Interviewer: The binder covers a surface of strands, loops and a helical patch on the HPr family phosphocarrier protein from Alicyclobacillus fastidiosus.

The target sequence is: MFRKKVTVHETSLTHQEASQIVREAHRFSSDIYIEKGNKTASAKSVLGLIALMISPGETVTVAASGTDAGLAVQSISTLLEK

The starting antibody Fv is: VH: EVQLVESGGGVVQPGGSLRLSCAVSGFTVSSYNMHWVRQAPGKGLDWVSLIWAGGGSTYYADSVKGRFTISRDSSKNSLYLQMNSLRTEDTALYYCAKEASEGFVSLRGIFDIWGQGTMVTVSS VL: DIQMTQSPSSLSASVGDRVTITCRASQSIENLLNWYQQKPGKAPKLLIYVANKLQSGVPSRFSGSGSGTDFTLTISSLQPEDFATYYCQQADDYPYTFGPGTKVDIK

Structure prediction before any mutation:
């Protein structure tokens, strides 16, 4: 399992931003999760990502498990940091 | 009523195999992160394995990696632990546990529902 | 792996006493610390999650505090049904790890 802490730099995750993350996450066979404190949502679920209510400047963790998990974590982390 | 019922424990020689089952009622097994946790007689709790909701990715404690396989069957609403190459240090009461959730969000590492456990004894 | 310790390993107390159990993590786990009660022959039962939140159905005499590396479970007025072993558990990183437990005996 790969995990990376990320400071979210852009705006709050709206439906548009969540959809972009979901599209990128689906490029990977790994399961990918975003952790905010004790709360976790799948990076492949728009509703889950919105329910986390991530704000700009917050620190979250991107976690993934599977054969391409390292690449998945890096790709999703880059999206969240923009 | 939410309930987890483990079965499949027994006495086995070192190097042997067992398959544990956890019958789930009151919720859909694939909708929550599910775990196995074990407790050696007179000892503390030792996390064993996880299967994530949805996609079903798995993760294992180093002590069991390569020997144990967690799985689930949605048609039987059940969780399983296939244990191969068993060692005496695997002797324990094995619990299945549900990770807590709030809608589409998991409450990470919070085990809100436990079964009663099934005993595995590995001895010569 | 994050190592968890608990103190004391056991204690005896009278009904009505204030009981304090401590838990220490080998590195900061922020507030990601849960407490479980386990009575003999029973499965663990969640008492407190994320350091200080009381699980539904748990009596208000139980409370939790702490952050970082040091955490405390308090029973404000010990009752006969509180005879059990209490475990802390970190939920910051895999593998999730438990403290060794604190056994509470009623005098």
């Amino acid at each position: 399992m790969f995990r990376k802490k990320v400071t979210v730099h852009e705006t709050s995750l709206t439906h548009q931003e969540a959809s972009q993350i979901v599209r990128e996450a689906h490029r990977f066979s790994s399961d990918i999760y975003i952790e905010k404190g004790n709360k976790t949502a799948s990076a492949k679920s728009v509703l889950g990502l919105i329910a986390l209510m991530i704000s700009p400047g917050e620190t979250v963790t991107v976690a993934a498990s599977g054969t391409d998990a390292g690449l998945a974590v890096q790709s999703i982390s880059t999206l969240l940091e923009k | 009523e939410v309930q987890l019922v483990e079965s499949g424990g027994g006495v086995v020689q070192p190097g042997g195999s067992l398959r544990l089952s956890c019958a789930v009622s009151g919720f859909t097994v694939s909708s929550y992160n599910m775990h196995w946790v074990r407790q050696a007689p007179g000892k503390g709790l030792d996390w064993v394995s996880l299967i994530w909701a949805g996609g079903g990715s798995t993760y294992y404690a180093d002590s069991v990696k390569g020997r144990f396989t967690i799985s689930r069957d949605s048609s039987k609403n059940s969780l399983y632990l296939q244990m191969n190459s068993l060692r005496t240090e695997d002797t324990a009461l094995y619990y299945c546990a549900k990770e807590a959730s709030e809608g589409f969000v998991s409450l990470r590492g919070i085990f809100d529902i436990w079964g009663q456990g099934t005993m595995v004894t590995v001895s010569s | 792996d994050i190592q968890m310790t608990q103190s004391p390993s056991s204690l005896s107390a009278s009904v009505g006493d204030r009981v304090t159990i401590t838990c220490r993590a080998s590195q900061s786990i922020e507030n990601l610390l849960n407490w479980y009660q386990q009575k003999p022959g029973k499965a663990p039962k969640l008492l407190i999650y994320v350091a200080n939140k009381l699980q539904s159905g748990v009596p208000s005499r139980f409370s939790g505090s702490g952050s970082g590396t040091d955490f405390t479970l308090t029973i404000s007025s010990l009752q006969p049904e509180d005879f059990a072993t209490y475990y802390c558990q970190q939920a910051d990183d895999y593998p999730y790890t438990f403290g060794p437990g604190t056994k509470v005996d009623i005098k």

What holds them together?

Designer: Every structure and effect here is computed, with no binding measurements behind it. Numbering runs sequentially along each chain. HC and LC mark the binder's heavy and light chains, and unmarked residues are the target's. CDR-H3 reaches from E35 to the helical patch at L47, A51 and L52. CDR-H2 covers M1, D31 and Y33, while the light chain meets M1, R3 and N38.

Interviewer: The first round combines HC F104->Y, HC R108->Y and LC D93->W. The old residues respectively pack on L47, form a salt bridge with E35 and form one with R3. Does predicted binding go down?

Designer: Yes, steeply, and no reliable pose emerges. Removing both salt bridges is a plausible cause. The starting design stays.

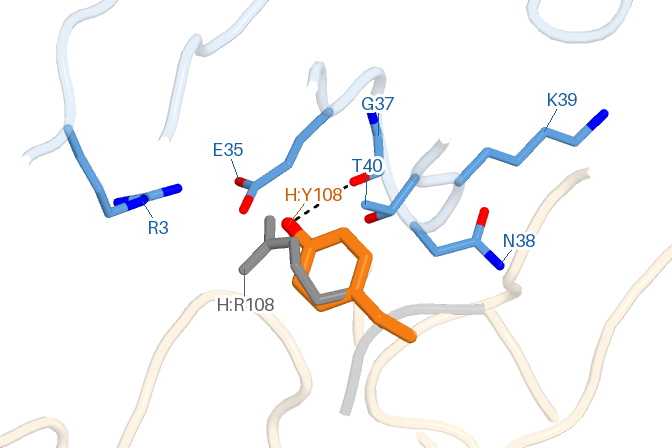
HC R108->Y near target R3, E35 and N38, with old side chains gray, new ones orange and target residues blue. In every panel, a dashed line is a polar contact in that particular model; the text follows the consensus of the predictions, so the two can differ.

Interviewer: HC V105 rests on A51 and L52, and HC L107 grazes N38 and K39. What happens to affinity with HC V105->I and HC L107->F?

Designer: Predicted affinity rises, making this the best design so far. Both new residues pack on K39, and HC I105 keeps A51 and L52. Larger hydrophobic groups probably cover the lysine's aliphatic stem better. Nearby, HC F104 gains G48, while CDR-H2 adds contacts with D31 and S65.

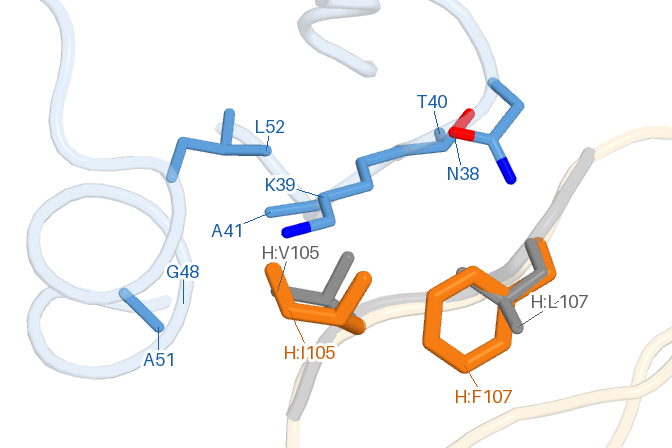
HC V105->I and HC L107->F beside target K39, A51 and L52.

Interviewer: How do HC I105->P, LC D93->R and LC Y94->F alter recognition? The isoleucine covers K39, A51 and L52, the aspartate pairs with R3, and the tyrosine touches M1 and R3.

Designer: Predicted recognition worsens sharply, with no dependable placement. Proline may distort the loop, and the new arginine could repel R3.

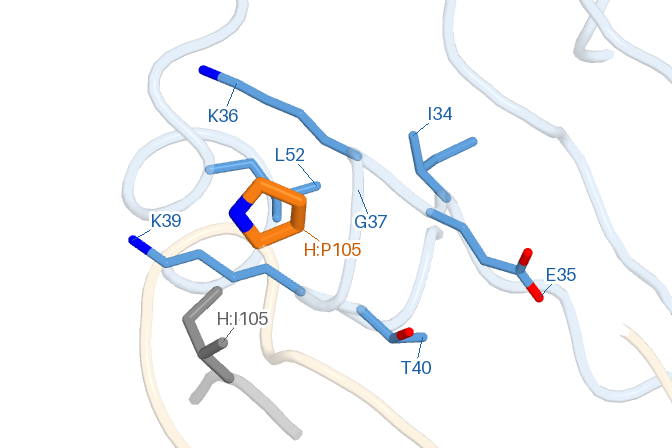
HC I105->P overlaid on the earlier pose, near target K39, T40 and L52.

Interviewer: Take HC G55->H, HC S106->T and HC R108->Y. The glycine brushes D31, the serine hydrogen-bonds to T40 backbone to backbone, and the arginine pairs with E35. Does binding rise?

Designer: No, it is predicted to fall a long way, and the pose is uncertain. Losing the positive charge facing E35 is again a suspect.

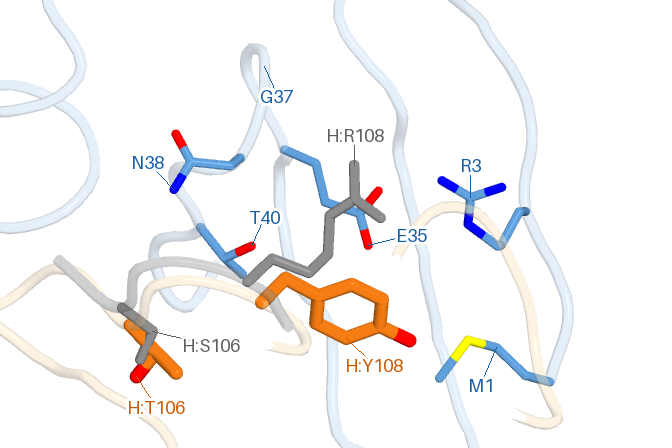
HC R108->Y and HC S106->T with target E35, N38 and T40.

Interviewer: HC W52 lies on M1 and Y33, HC F104 on L47 and G48, and LC V50 on N38. Is a variant with HC W52->Q, HC F104->L and LC V50->N tighter or looser?

Designer: Much looser, by prediction. The leucine keeps its partners and the asparagine hydrogen-bonds to N38, but the glutamine loses M1. CDR-H2 also gives up S65 and a bond to D31. I suspect M1 needs the broad face of an aromatic ring.

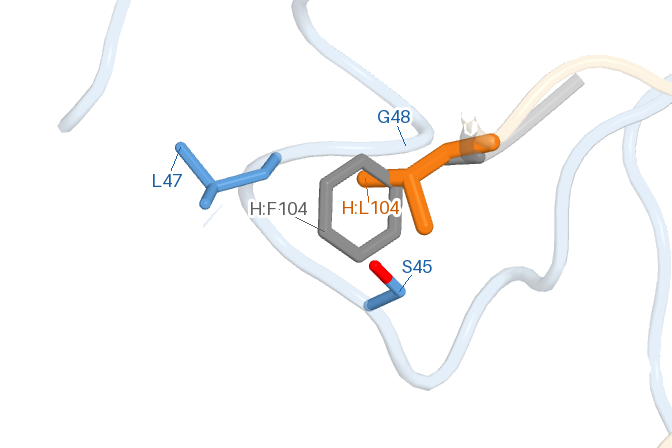
HC F104->L beside target S45, L47 and G48.

Interviewer: HC S57 hydrogen-bonds to D31 and S65, and HC I105 sits on K39, A51 and L52. What consequence do HC S57->D and HC I105->P have?

Designer: Expected binding becomes far weaker, without a trustworthy pose. Aspartate would put a negative charge against D31, and proline could again bend CDR-H3 unfavorably.

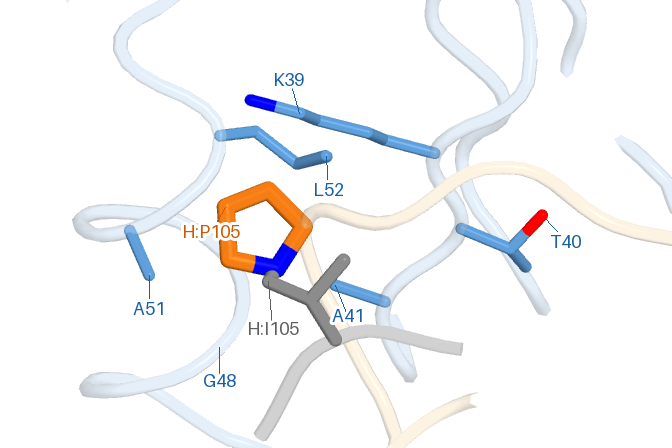
HC I105->P superimposed on the earlier pose, near target K39, A51 and L52.

Interviewer: Next come HC Y59->I at M1, HC F104->Y at L47 and G48, HC R108->K at the E35 salt bridge, and LC L32->I at G37 and N38. Does predicted binding go down?

Designer: No, it goes up, and all four carry forward into the best design so far. HC K108 keeps the salt bridge and the backbone bond to N38, packs on N38, and drops the bond to G37. The other three keep their partners, while CDR-H2 loses S65 and a bond to D31. Preserving the charge probably matters, but these contacts don't explain the gain.

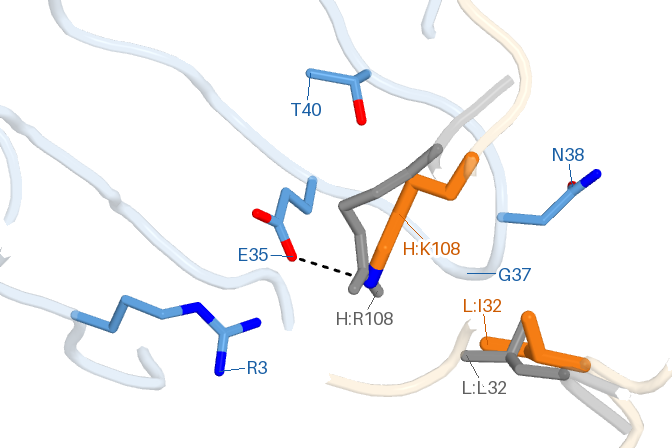
HC R108->K and LC L32->I with target E35, G37 and N38.

Interviewer: What happens to affinity with HC W52->M, HC G56->H, HC S57->K and HC S106->V? Currently the tryptophan covers M1 and Y33, the glycine skims D31, and the serines bond to D31 and T40 respectively.

Designer: Modelled affinity falls heavily. HC M52 and HC I59 both lose M1, HC H56 finds no lasting partner, and HC K57 trades D31 for S65. The T40 bond survives, and LC E30 gains a salt bridge with K5, so the damage probably lies in CDR-H2.

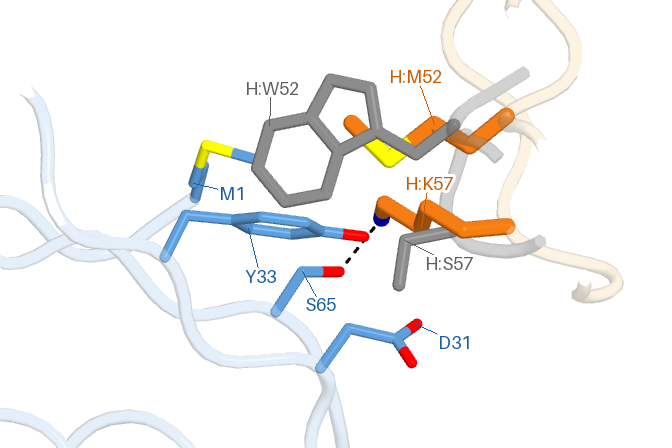
HC S57->K and HC W52->M near target M1, D31, Y33 and S65.

Interviewer: HC W52 touches M1 and Y33, HC T58 has no regular contact, and HC Y104 touches L47 and G48. How do HC W52->F, HC T58->K and HC Y104->R alter recognition?

Designer: Predicted recognition improves, so this becomes the best design so far. The phenylalanine holds M1 and Y33, the arginine packs on L47 and G48, and the lysine stays clear of the target. LC E30 pairs with K5. A smaller ring evidently suffices at HC 52, though no single substitution can take the credit.

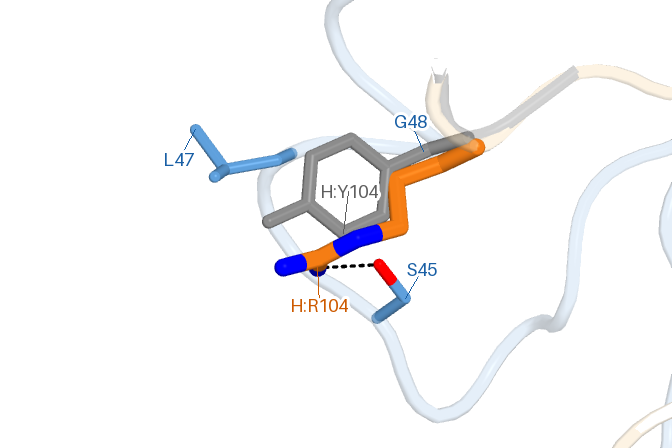
HC Y104->R beside target S45, L47 and G48.

Interviewer: Consider HC I105->V, HC S106->T and HC F107->L. The outer two pack on K39, the isoleucine also on A51 and L52, and the serine bonds to T40. Does binding rise?

Designer: No, the prediction is that it falls. All three keep their partners, but HC K108 stops packing on E35. The smaller hydrophobic residues may together fit less snugly around K39.

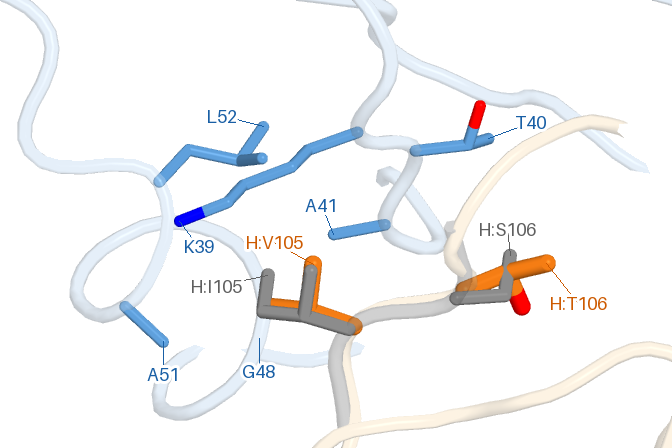
HC I105->V and HC S106->T with target K39, T40, A51 and L52.

Interviewer: HC F107 leans on K39, and HC K108 engages E35 and N38. Do HC F107->Q and HC K108->Q make a tighter or looser binder?

Designer: A far looser one is predicted, with no settled pose. Glutamine is neutral and polar, so it probably replaces neither the salt bridge nor the ring's packing.

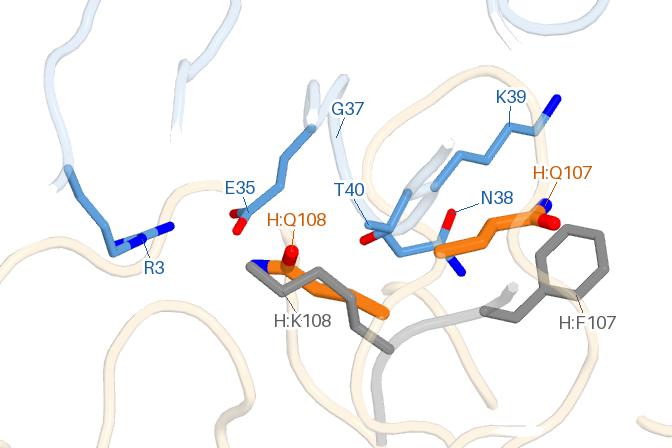
HC K108->Q and HC F107->Q laid over the earlier pose, near target E35, N38 and K39.

Interviewer: What consequence follows from HC I105->D, HC S106->Y, HC I110->H and LC I32->Q? In order, the old residues cover K39, A51 and L52, bond to T40, graze N38, and pack on G37 and N38.

Designer: Computed binding becomes much weaker, and the binder cannot be placed reliably. Burying aspartate against A51 and L52 would be costly, although the other substitutions may contribute.

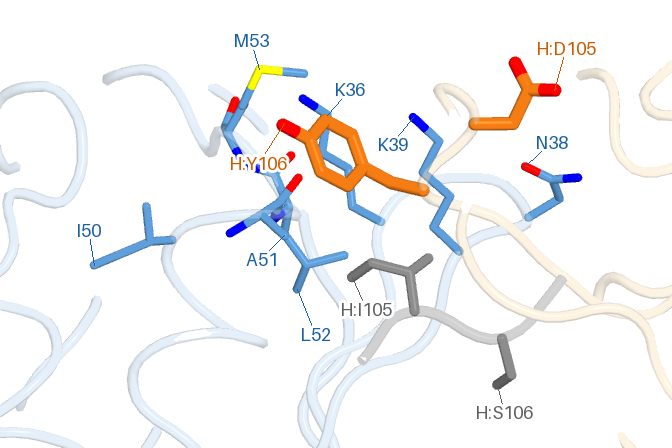
HC I105->D and HC S106->Y overlaid on the earlier pose, near target K39, A51 and L52.

Interviewer: Now HC F52->R changes the ring on M1 and Y33, HC R104->F and HC I105->L change the contacts with the helical patch, and HC S106->Y changes the residue bonded to T40. Does predicted binding go down?

Designer: Yes, it does. HC R52 keeps Y33 and bonds to T40 but leaves M1, and HC F104 misses G48. The leucine and tyrosine preserve the old contacts. The K5 salt bridge and the packing of HC K108 on E35 also go, so the cost may be spread widely.

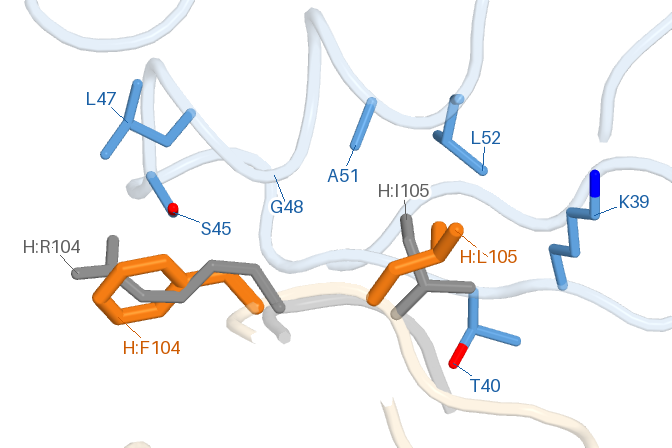
HC I105->L and HC R104->F with target L47, G48, A51 and L52.

Interviewer: HC S57 hydrogen-bonds to D31, and LC Y49, in the framework, just reaches N38. What happens to affinity with HC S57->R and LC Y49->F?

Designer: Predicted affinity drops greatly. Yet the arginine forms a salt bridge with D31 and bonds to the backbones of S29 and S65, while the phenylalanine makes no stable contact. The contacts don't explain the drop, though serine's short-range bonds may suit D31 better.

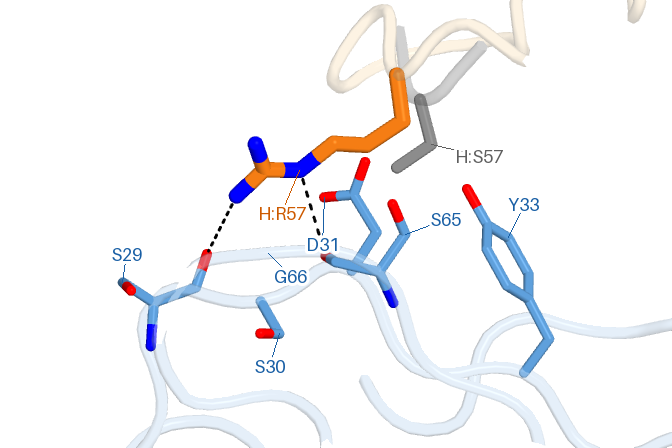
HC S57->R among target S29, D31 and S65.

Interviewer: How do HC S57->L and HC S106->Y, replacing the serines bonded to D31 and T40, alter recognition?

Designer: Modelled recognition is much worse. The T40 bond persists, but leucine abandons D31 for Y33 and S65. HC F52 loses M1, LC E30 loses K5, and LC D92 loses its backbone bond to R3. A bulky residue at HC 57 may shift the whole binder.

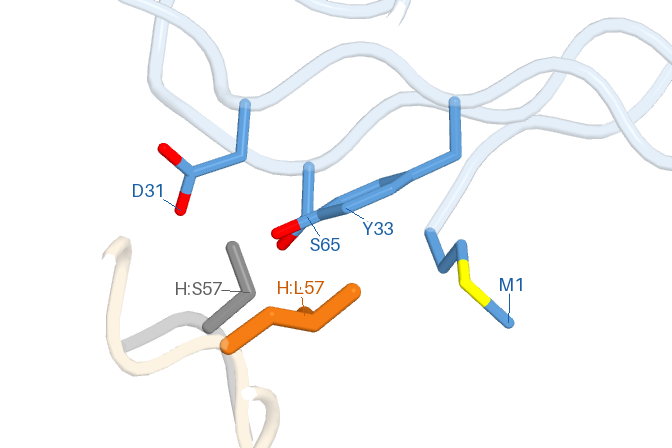
HC S57->L near target D31, Y33 and S65.

Interviewer: Take HC I105->V at K39, A51 and L52, HC S106->F at the T40 bond, and LC E30->D at the K5 salt bridge. Does binding rise?

Designer: No, predicted binding stays about flat, and the substitutions are not kept. Both HC positions retain their contacts, but the shorter aspartate loses K5, and HC K108 no longer packs on E35. That suggests the K5 bridge is dispensable and HC 106 can accommodate a ring.

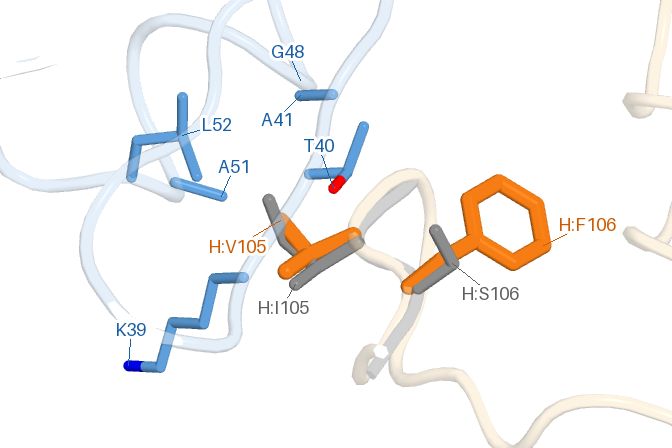
HC I105->V and HC S106->F with target T40, A51 and L52.

Interviewer: HC G55 brushes D31, HC I105 and HC F107 share K39, and HC K108 pairs with E35. Is the variant with HC G55->Y, HC I105->Y, HC F107->Q and HC K108->H tighter or looser?

Designer: Far looser in the prediction, with no credible pose. Histidine is mostly uncharged at neutral pH, so E35 probably loses its partner, and tyrosine may crowd A51 and L52.

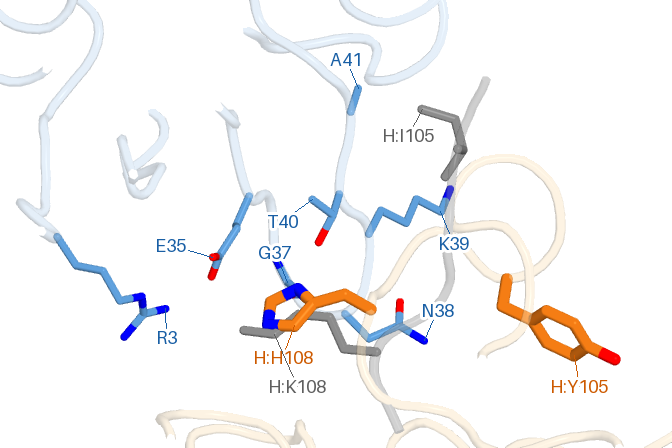
HC K108->H and HC I105->Y superimposed on the earlier pose, near target E35, K39 and A51.

Interviewer: Which design is best overall?

Designer: The one from round nine, predicted to bind far better than the start, with a confidently modelled interface. Relative to the start, it carries HC W52->F, HC T58->K, HC Y59->I, HC F104->R, HC V105->I, HC L107->F, HC R108->K and LC L32->I.

Its sequence is: VH: EVQLVESGGGVVQPGGSLRLSCAVSGFTVSSYNMHWVRQAPGKGLDWVSLIFAGGGSKIYADSVKGRFTISRDSSKNSLYLQMNSLRTEDTALYYCAKEASEGRISFKGIFDIWGQGTMVTVSS VL: DIQMTQSPSSLSASVGDRVTITCRASQSIENILNWYQQKPGKAPKLLIYVANKLQSGVPSRFSGSGSGTDFTLTISSLQPEDFATYYCQQADDYPYTFGPGTKVDIK

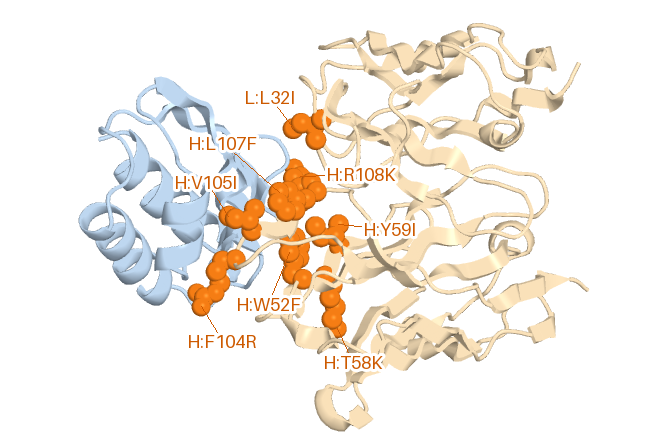
The final complex, with the target pale blue, the binder pale orange and side chains differing from the start as orange spheres.

Interviewer: What does this target want from a binder?

Designer: Since substitutions always come in groups, these are inferences. The predictions favor lysine or arginine at HC 108 facing E35, an aromatic ring at HC 52 over M1 and Y33, and serine at HC 57 against D31. They favor an aliphatic residue at HC 105 on A51 and L52, with phenylalanine at HC 107 on K39. LC D93 seems worth keeping opposite R3, as do hydrophobic residues at LC 32 and LC 50 around N38. HC 104 looks more flexible, and so does HC 106, which binds T40 through its backbone.

They disfavor neutral residues at HC 108, proline, aspartate or tyrosine at HC 105, nonaromatic residues at HC 52, and larger or charged residues at HC 57, even when these add contacts.